# Side-chain swaps in a nanobody designed against a HicB family protein

The starting design is a 118-residue nanobody, modelled against a strand and neighbouring helices of a HicB family protein from Alphaproteobacteria. Structures and effects on binding alike are computational predictions, and none is measured.

Target sequence: MYVALVHKDPQSDFSVSFPDLPGCVSAGETVEAALEEARTALALHLEGMKQDGETVPAPRAIGALLADPEFLEDRRDAVLTPLIAPAITSGRTTRINLSIDTGQLALIDQAATRAGMSRSAFMVSAAVGRAGV

Starting nanobody: QVQLVESGGGLVQPGGSLRLSCVASGFTSKKEIINWFRQAPGKEREFVAGVYIPGNRIYYADSVKGRFTVSRDDAKNTVYLQMNSLKPEDTGVYYCKRTDPAYGTSLWGQGTQVTVSS

This is the structural model for those sequences.
């Protein structure tokens, strides 16, 4: 997880930056929207560094950042200093086609209904859970 | 097909100015992360400036604050880097990077050479 800074300028949206990942930024009309966009921006930034063969910087703890004069200067007018994990998903969906036995599908649908979930949400949750993530 | 083209580099004396352009062709997006990076020979690529569109706060590296300014022309899908008070240490290849968070894609331009020498 990486420490971020949230800023709010007059007449502007909330902005997010990451001291350990220069250029990883987001914004949103609310703090919550800016933070959700920041999770996506972080995931893409880290993925891009790996694809480019760059070493991903280890996140600095807040104690180490407090010793950095540049961080202290940037924090002075920040409204939040949250700890952010990259999004597990990219925020994109793709469609797939499946062939499933009708009896098994009925069981899946019954289980999804009992869980208060859609068919697709139940199937994704179950498969991701079994994959150990 | 989306492509990025940087332009505006060249040879300039210390104290001079240049304006770099980064033009995207092929599509426009409502949300994107735009970065300028630079790389001097034998050195690692370093961050210069970044912005999330439609946000307005522009982030600059400390080494360029007050000298460089990012602006954009949405109608032309173009981002500019205005570089003033140029120093020899600003010499390098300048790259534009644009990331579309909705589609999870990032693109690098081919770079434009900036040389600051007397």
């Amino acid at each position: 997880m990486y420490v971020a800074l949230v800023h709010k300028d007059p007449q502007s949206d909330f902005s997010v930056s990451f001291p350990d990942l220069p250029g990883c930024v987001s914004a949103g009309e609310t703090v919550e929207a800016a933070l959700e966009e920041a999770r996506t921006a972080l995931a893409l930034h880290l993925e891009g560094m790996k694809q480019d063969g760059e070493t991903v910087p280890a996140p600095r703890a807040i104690g180490a950042l407090l010793a950095d004069p540049e961080f202290l200067e940037d924090r002075r007018d920040a409204v939040l200093t949250p700890l952010i994990a990259p999004a597990i998903t990219s925020g994109r969906t793709t469609r797939i086609n499946l062939s499933i036995d009708t009896g098994q599908l009925a069981l899946i649908d019954q289980a999804a209904t009992r869980a208060g979930m859609s068919r697709s949400a139940f199937m994704v949750s179950a498969a991701v859970g079994r994959a150990g993530v | 097909q989306v492509q990025l083209v940087e332009s505006g580099g060249g040879l300039v004396q210390p104290g001079g100015s240049l304006r770099l352009s980064c033009v995207a062709s092929g599509f426009t997006s409502k949300k994107e992360i735009i970065n300028w990076f630079r790389q001097a020979p034998g050195k690692e690529r370093e961050f210069v400036a970044g912005v999330y569109i439609p946000g307005n706060r522009i982030y600059y590296a400390d080494s360029v604050k007050g000298r460089f300014t990012v602006s954009r022309d949405d109608a032309k899908n173009t981002v500019y880097l205005q570089m003033n008070s140029l120093k020899p240490e600003d010499t390098g290849v300048y790259y534009c990077k644009r990331t579309d968070p909705a589609y999870g894609t990032s693109l690098w331009g081919q770079g434009t050479q900036v040389t600051v020498s007397s």

Numbering is sequential along each chain. The binder's CDR2 lies against the target's strands through Tyr52, Arg57 and Tyr59. In CDR1, Lys31 pairs with target Glu37, while Ile33 and Asn35 meet target Ala41 and Gly23. CDR3 reaches target Leu44 through Thr99, and the framework adds peripheral contacts, including Phe47 against target Pro22 and Gly23.

Each step makes two swaps in the reference, the best design so far, which is initially the starting nanobody. Swapped residues always belong to the binder, and the residues they contact to the target.

## Step 1: Gln33 and Gln35

Glutamine goes in place of both Ile33, which rests on Ala41, and Asn35, which hydrogen-bonds to the Gly23 backbone. This binder is predicted to underperform the reference by far. No reliable pose emerges. Longer polar side chains may fit poorly beside such small target residues.

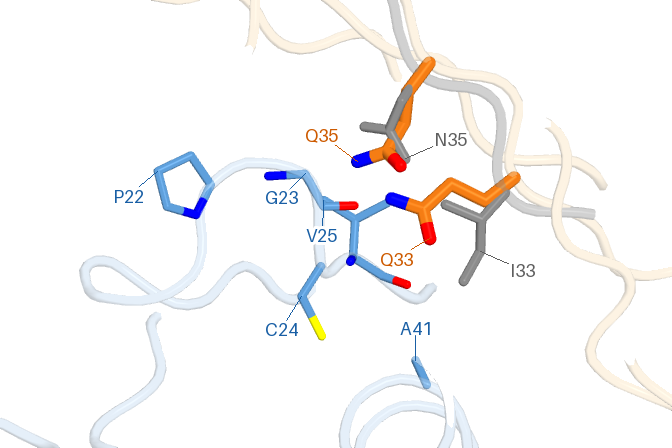
Glutamine in place of Ile33 and Asn35 near target Gly23 and Ala41, with old side chains gray, new ones orange and target residues blue. Here and below, any dashes link polar atoms that lie close in one sampled model; a bond that most other predictions lack is treated as absent in the text.

## Step 2: Arg52 and Asn55

Arginine in place of Tyr52 accompanies asparagine in place of Gly55. In CDR2, the tyrosine covers Val25, Ser26 and Ala27 and hydrogen-bonds to Glu37, while the glycine grazes Ala27. Computed binding is judged much worse, and the pose is uncertain. Arginine could pair with Glu37 but probably cannot reproduce the ring's packing.

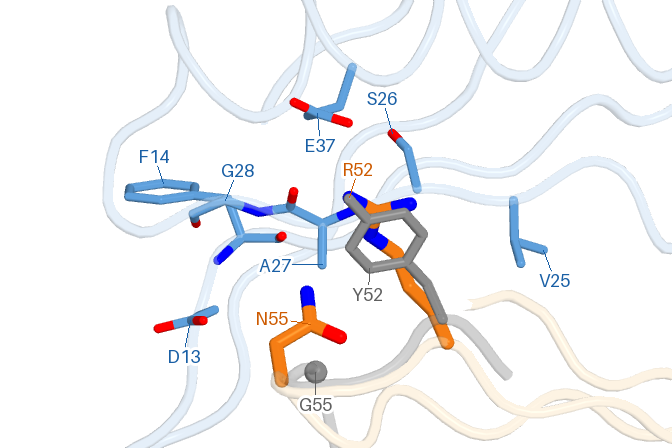
Arginine in place of Tyr52 and asparagine in place of Gly55, near target Val25, Ala27 and Glu37.

## Step 3: Glu35 and Leu52

Glutamate in place of Asn35 and leucine in place of Tyr52 alter the residues facing Gly23 and the Val25 strand. Predicted binding moves sharply downward, with no dependable pose. Burying a charge near Gly23 could be costly, as could losing the tyrosine hydroxyl.

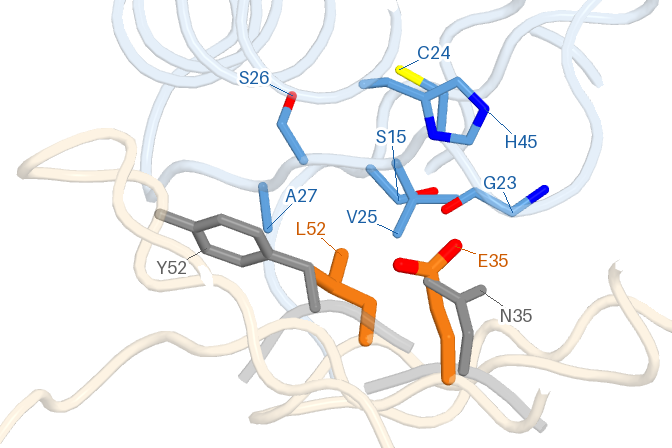
Glutamate in place of Asn35 and leucine in place of Tyr52, near target Gly23, Val25 and Ala27.

## Step 4: Arg31 and Leu52

Arginine in place of Lys31 joins leucine in place of Tyr52, changing both residues that bond to Glu37. Modelled binding is severely impaired. The binder shifts: Arg31 pairs with Asp13 instead, and Leu52 lies on Ser15 and Ala27. Keeping a positive charge therefore seems insufficient to hold Glu37 once the tyrosine is gone.

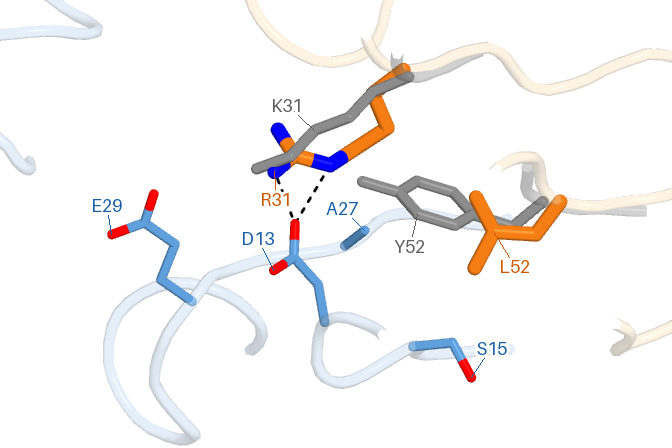
Arginine in place of Lys31 and leucine in place of Tyr52, near target Asp13, Ser15 and Ala27.

## Step 5: Leu35 and Thr57

Leucine in place of Asn35, the partner of Gly23, comes with threonine in place of Arg57, which lies along His7 and Ser15 and forms a salt bridge with Asp9. Binding is expected to be far worse, and placement is unreliable. Leucine's side chain cannot hydrogen-bond and threonine is short and neutral, so either may forfeit a polar anchor.

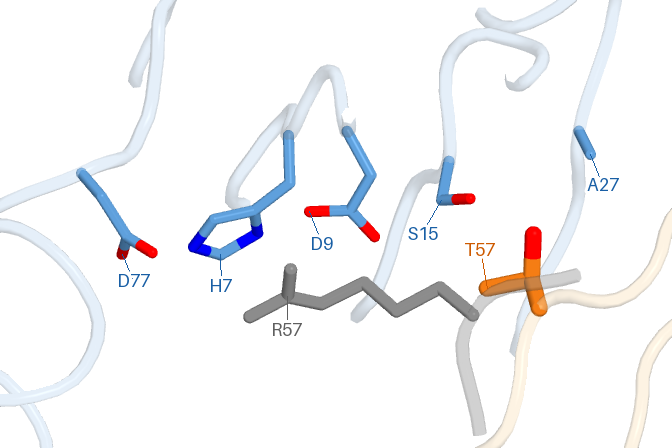
Threonine in place of Arg57, near target His7, Asp9 and Ser15.

## Step 6: Ile52 and Trp102

Isoleucine in place of Tyr52, on the Val25 strand, is paired with tryptophan in place of Ala102, a CDR3 residue that brushes Arg92. In the prediction, this binder falls far short of the reference and finds no clear pose. A branched aliphatic group may substitute poorly for a flat ring, though the bulky tryptophan could also interfere.

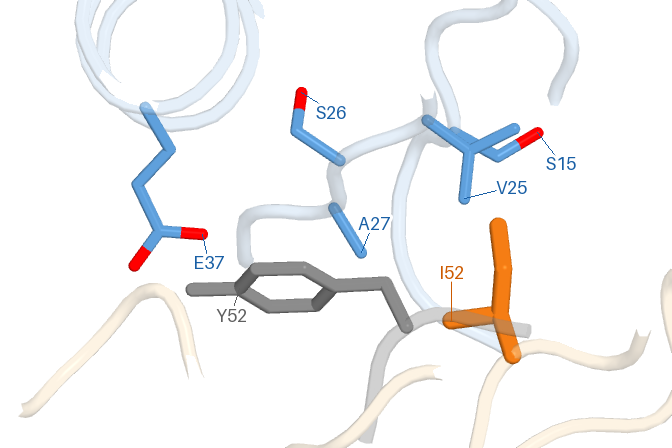
Isoleucine in place of Tyr52, near target Val25, Ala27 and Glu37.

## Step 7: Glu52 and Ser104

Glutamate goes in place of Tyr52, beside Glu37, and serine in place of Gly104, which lightly touches Leu44 and Arg92. The variant's predicted binding is judged much poorer, and its position is unresolved. Replacing a hydrogen-bond donor with a negative charge plausibly repels Glu37.

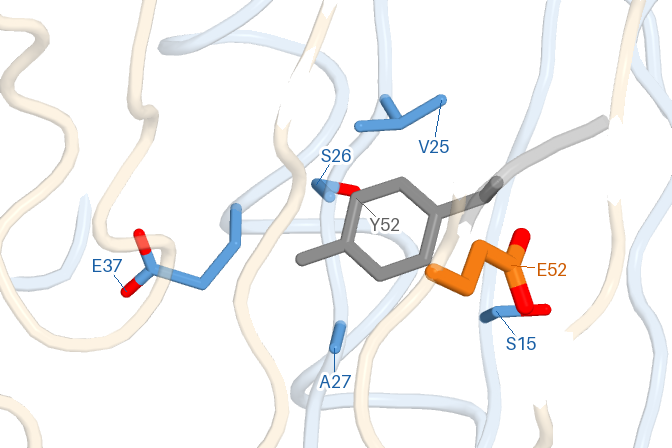
Glutamate in place of Tyr52, near target Val25 and Glu37.

## Step 8: Val33 and Lys103

Valine in place of Ile33 trims the side chain on Ala41, while lysine in place of Tyr103 changes a CDR3 residue that skims Arg92. Modelled binding drops steeply, without a trustworthy pose. Lysine may repel Arg92, but such modest contacts do not readily explain so large a loss.

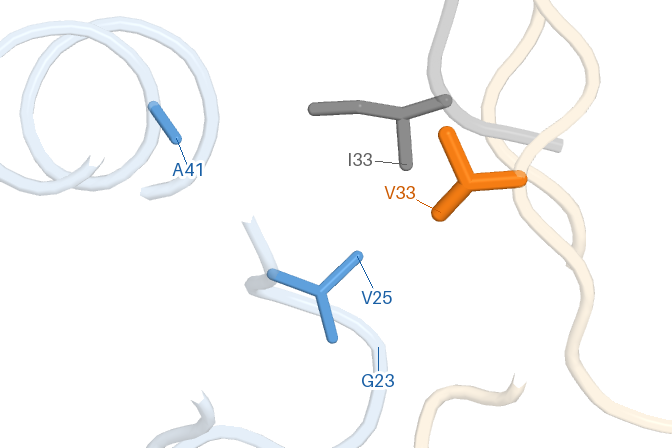
Valine in place of Ile33, near target Val25 and Ala41.

## Step 9: Ser57 and Ala59

Serine in place of Arg57 and alanine in place of Tyr59 shorten two CDR2 side chains. The arginine pairs with Asp9, and the tyrosine covers Ser15, Ser17 and Val25. Binding is predicted to be badly impaired, and no convincing complex forms. The small replacements probably leave much of the strand surface uncovered.

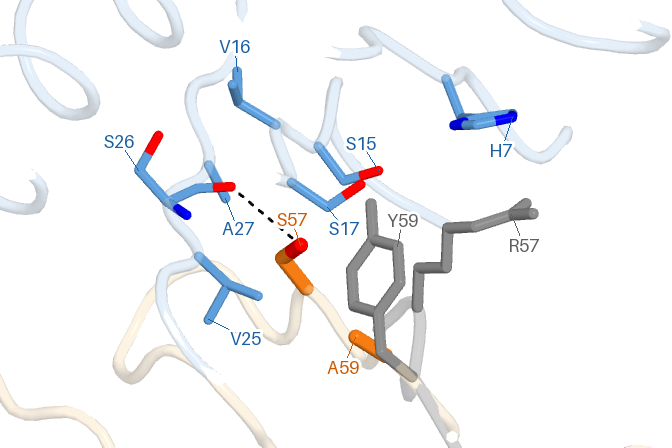
Serine in place of Arg57 and alanine in place of Tyr59, near target His7, Ser15, Ser17 and Val25.

## Step 10: Leu31 and Lys103

Leucine in place of Lys31, the salt-bridge partner of Glu37, accompanies lysine in place of Tyr103, near Arg92. Computed binding is far worse, with the pose in doubt. Losing the salt bridge is a plausible cause, but Lys103, shared with step 8, is also suspect.

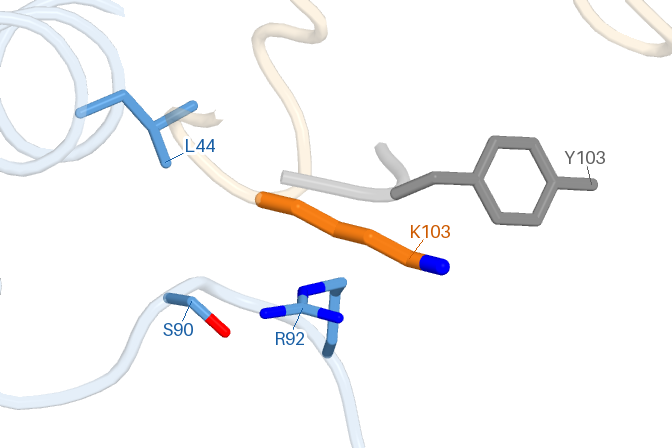
Lysine in place of Tyr103, near target Leu44, Ser90 and Arg92.

## Step 11: Tyr101 and Leu104

CDR3 receives tyrosine in place of Pro101 and leucine in place of Gly104. The proline only grazes Thr40, Leu44 and Ser90, and the glycine Leu44 and Arg92. This binder is predicted to underperform the reference.

Tyr101 lies on Thr40, Ala41 and Leu44 and hydrogen-bonds to the Ala41 backbone, while Leu104 also meets Leu44. Binder Ile33 trades Ala41 for Val25, and Tyr52 loses its packing against Glu37. That disturbance, or strain from replacing glycine, may outweigh the added contact.

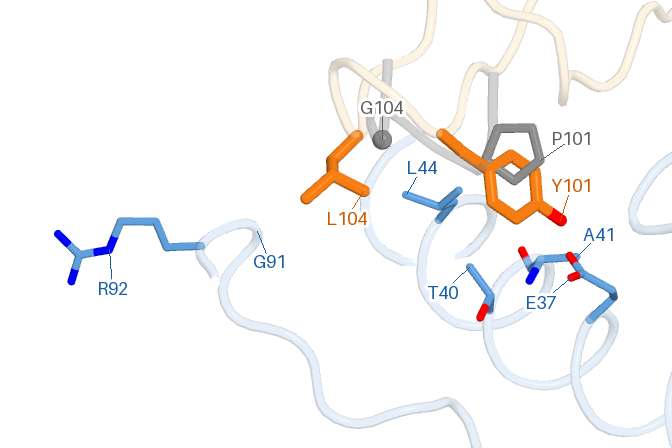
Tyrosine in place of Pro101 and leucine in place of Gly104, near target Thr40, Ala41 and Leu44.

## Step 12: Leu35 and Gln52

Leucine goes in place of Asn35, at Gly23, and glutamine in place of Tyr52, between the Val25 strand and Glu37. Modelled binding is judged much weaker. In a shifted pose, Leu35 contacts Gly23 and Val25, while Gln52 touches Ala27 and bonds to the Asp13 backbone. Binder Lys31 leaves Glu37 for Asp13 and Glu29. As in step 4, this suggests that the tyrosine helps fix the binder's position.

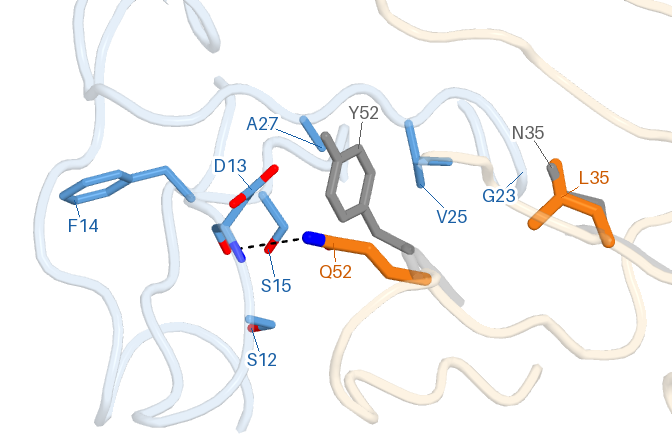
Leucine in place of Asn35 and glutamine in place of Tyr52, near target Asp13, Gly23 and Ala27.

## Step 13: Leu52 and Glu57

Leucine in place of Tyr52, on the Val25 strand, is combined with glutamate in place of Arg57, opposite Asp9. Predicted binding moves far downward, and no pose is credible. Besides the loss of the ring, the charge reversal likely turns attraction to Asp9 into repulsion.

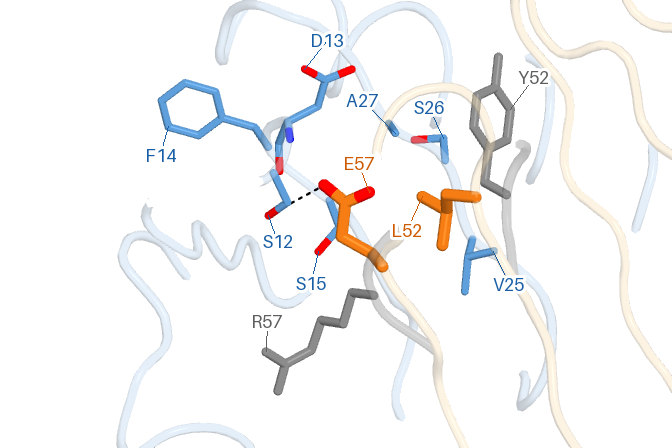
Leucine in place of Tyr52 and glutamate in place of Arg57, near target Ser15, Val25 and Ala27.

## Step 14: Leu105 and Tyr106

Leucine in place of Thr105 and tyrosine in place of Ser106 enlarge two CDR3 residues with no persistent target contact. Predicted binding is improved, and this variant becomes the reference.

Tyr106 lies against Gly48 and Asp52, hydrogen-bonding to the Gly48 backbone and to Gln51 and Asp52. Leu105 only brushes Leu44, and binder Ile33 loses contact with Ala41. Glycine leaves room on a helix for a ring, so the tyrosine is the likelier contributor, although neither swap is tested alone.

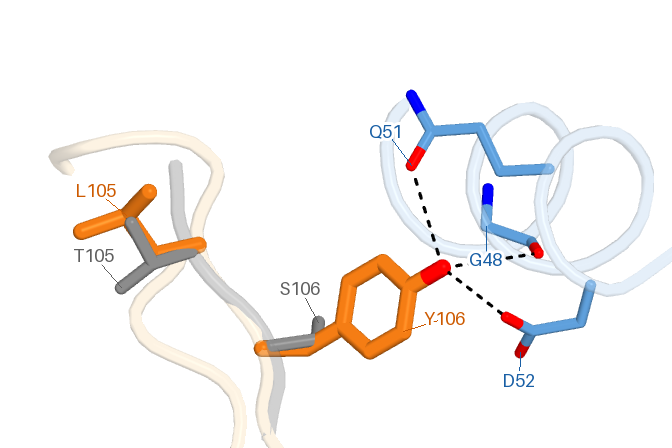
Leucine in place of Thr105 and tyrosine in place of Ser106, near target Gly48, Gln51 and Asp52.

## Step 15: Arg31 and Tyr101

The new reference takes arginine in place of Lys31, which pairs with Glu37, and tyrosine in place of Pro101, which skims Thr40 and Leu44. Binding is computed to be much worse.

Arg31 keeps the salt bridge, but Tyr101 sits differently from step 11, against Ser26, Glu37 and Ala41 and bonded to the Val25 backbone. Binder Tyr52 stops packing against Glu37, and Tyr59 against Ser15. The two larger residues may crowd the region around Glu37.

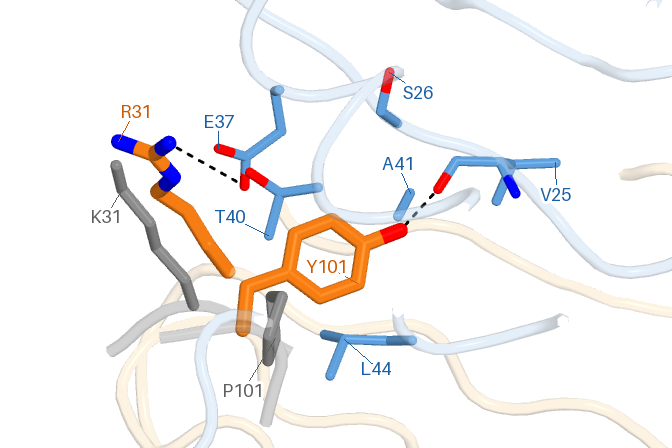
Arginine in place of Lys31 and tyrosine in place of Pro101, near target Val25, Glu37 and Ala41.

## Step 16: Lys99 and Asp103

Lysine goes in place of Thr99, which rests on Leu44, and aspartate in place of Tyr103, which in this reference contacts Met117. The resulting binder is expected to trail the reference. Lys99 hydrogen-bonds to His45 and binder Lys97 gains a salt bridge with target Asp52, but Asp103 has no lasting partner. The polar gains apparently fail to repay the lost nonpolar packing.

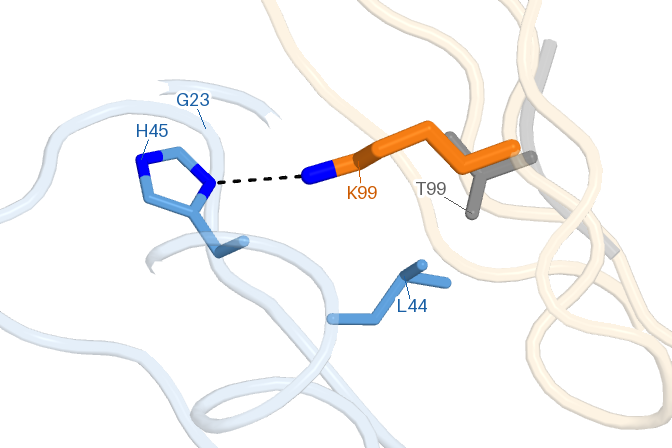
Lysine in place of Thr99, near target Leu44 and His45.

## Step 17: Gly56 and Tyr101

Glycine in place of Asn56, a CDR2 residue grazing Gln11 and Ser12, accompanies tyrosine in place of Pro101, near Thr40 and Leu44. Predicted binding is judged better, and both swaps are kept.

Tyr101 covers Glu37, Thr40, Ala41 and Leu44 and bonds to the Ala41 backbone. Gly56 itself makes little contact, but its neighbours gain hydrogen bonds: binder Gly55 to the Asp13 backbone, the Arg57 backbone to Ser15, and Tyr59 to His7. Arg57 gives up its packing on Ser15. Glycine's flexibility may let CDR2 settle against the target. Since Tyr101 also appears in two poorer variants, any benefit from it seems to depend on context.

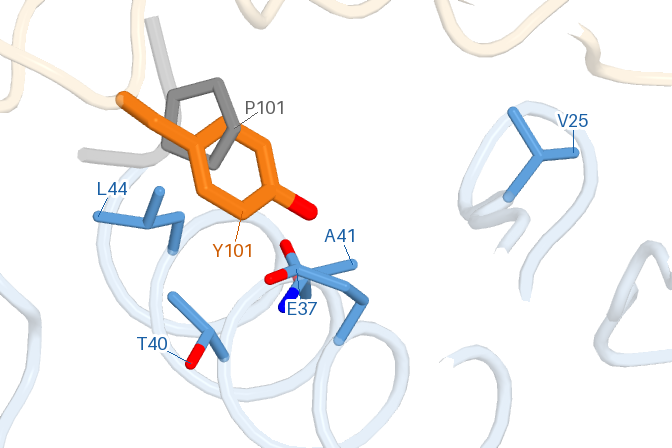
Tyrosine in place of Pro101, near target Glu37, Thr40, Ala41 and Leu44.

## The resulting design and what the target wants

The best design overall comes from step 17 and carries Gly56, Tyr101, Leu105 and Tyr106. Its interface is modelled confidently, and its predicted binding is far better than that of the starting nanobody.

Final nanobody: QVQLVESGGGLVQPGGSLRLSCVASGFTSKKEIINWFRQAPGKEREFVAGVYIPGGRIYYADSVKGRFTVSRDDAKNTVYLQMNSLKPEDTGVYYCKRTDYAYGLYLWGQGTQVTVSS

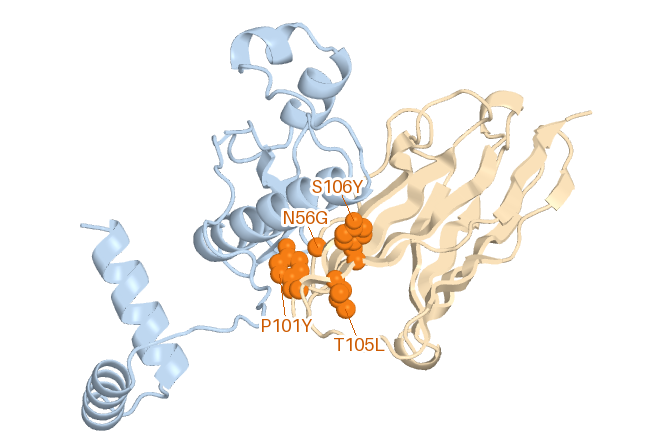
The final complex, with the target pale blue, the binder pale orange and side chains that differ from the start as orange spheres.

The predictions favor a binder that keeps its hold on the target's strands while extending CDR3 along the helix from Glu37 to Asp52. Tyrosine at binder position 52 has the most consistent support, packing on target Val25 to Ala27 and bonding to Glu37. Every variant replacing it fares far worse, although each carries a second swap. Around it, the favored arrangement has Lys31 opposite target Glu37, Ile33 on target Val25, Asn35 at the target Gly23 backbone, a long positive Arg57 reaching target Asp9 and Asp77, and an aromatic Tyr59 over target Ser15 to Ser17.

On the helix, the predictions favor rings that can both pack and hydrogen-bond: Tyr106, introduced with Leu105, over target Gly48, and Tyr101, introduced with a flexible Gly56, over target Ala41. They argue against shortening binder residues 57 and 59, placing negative charge at 52 or 57, putting charged residues at 99 and 103, and combining Tyr101 with extra bulk at 31 or 104.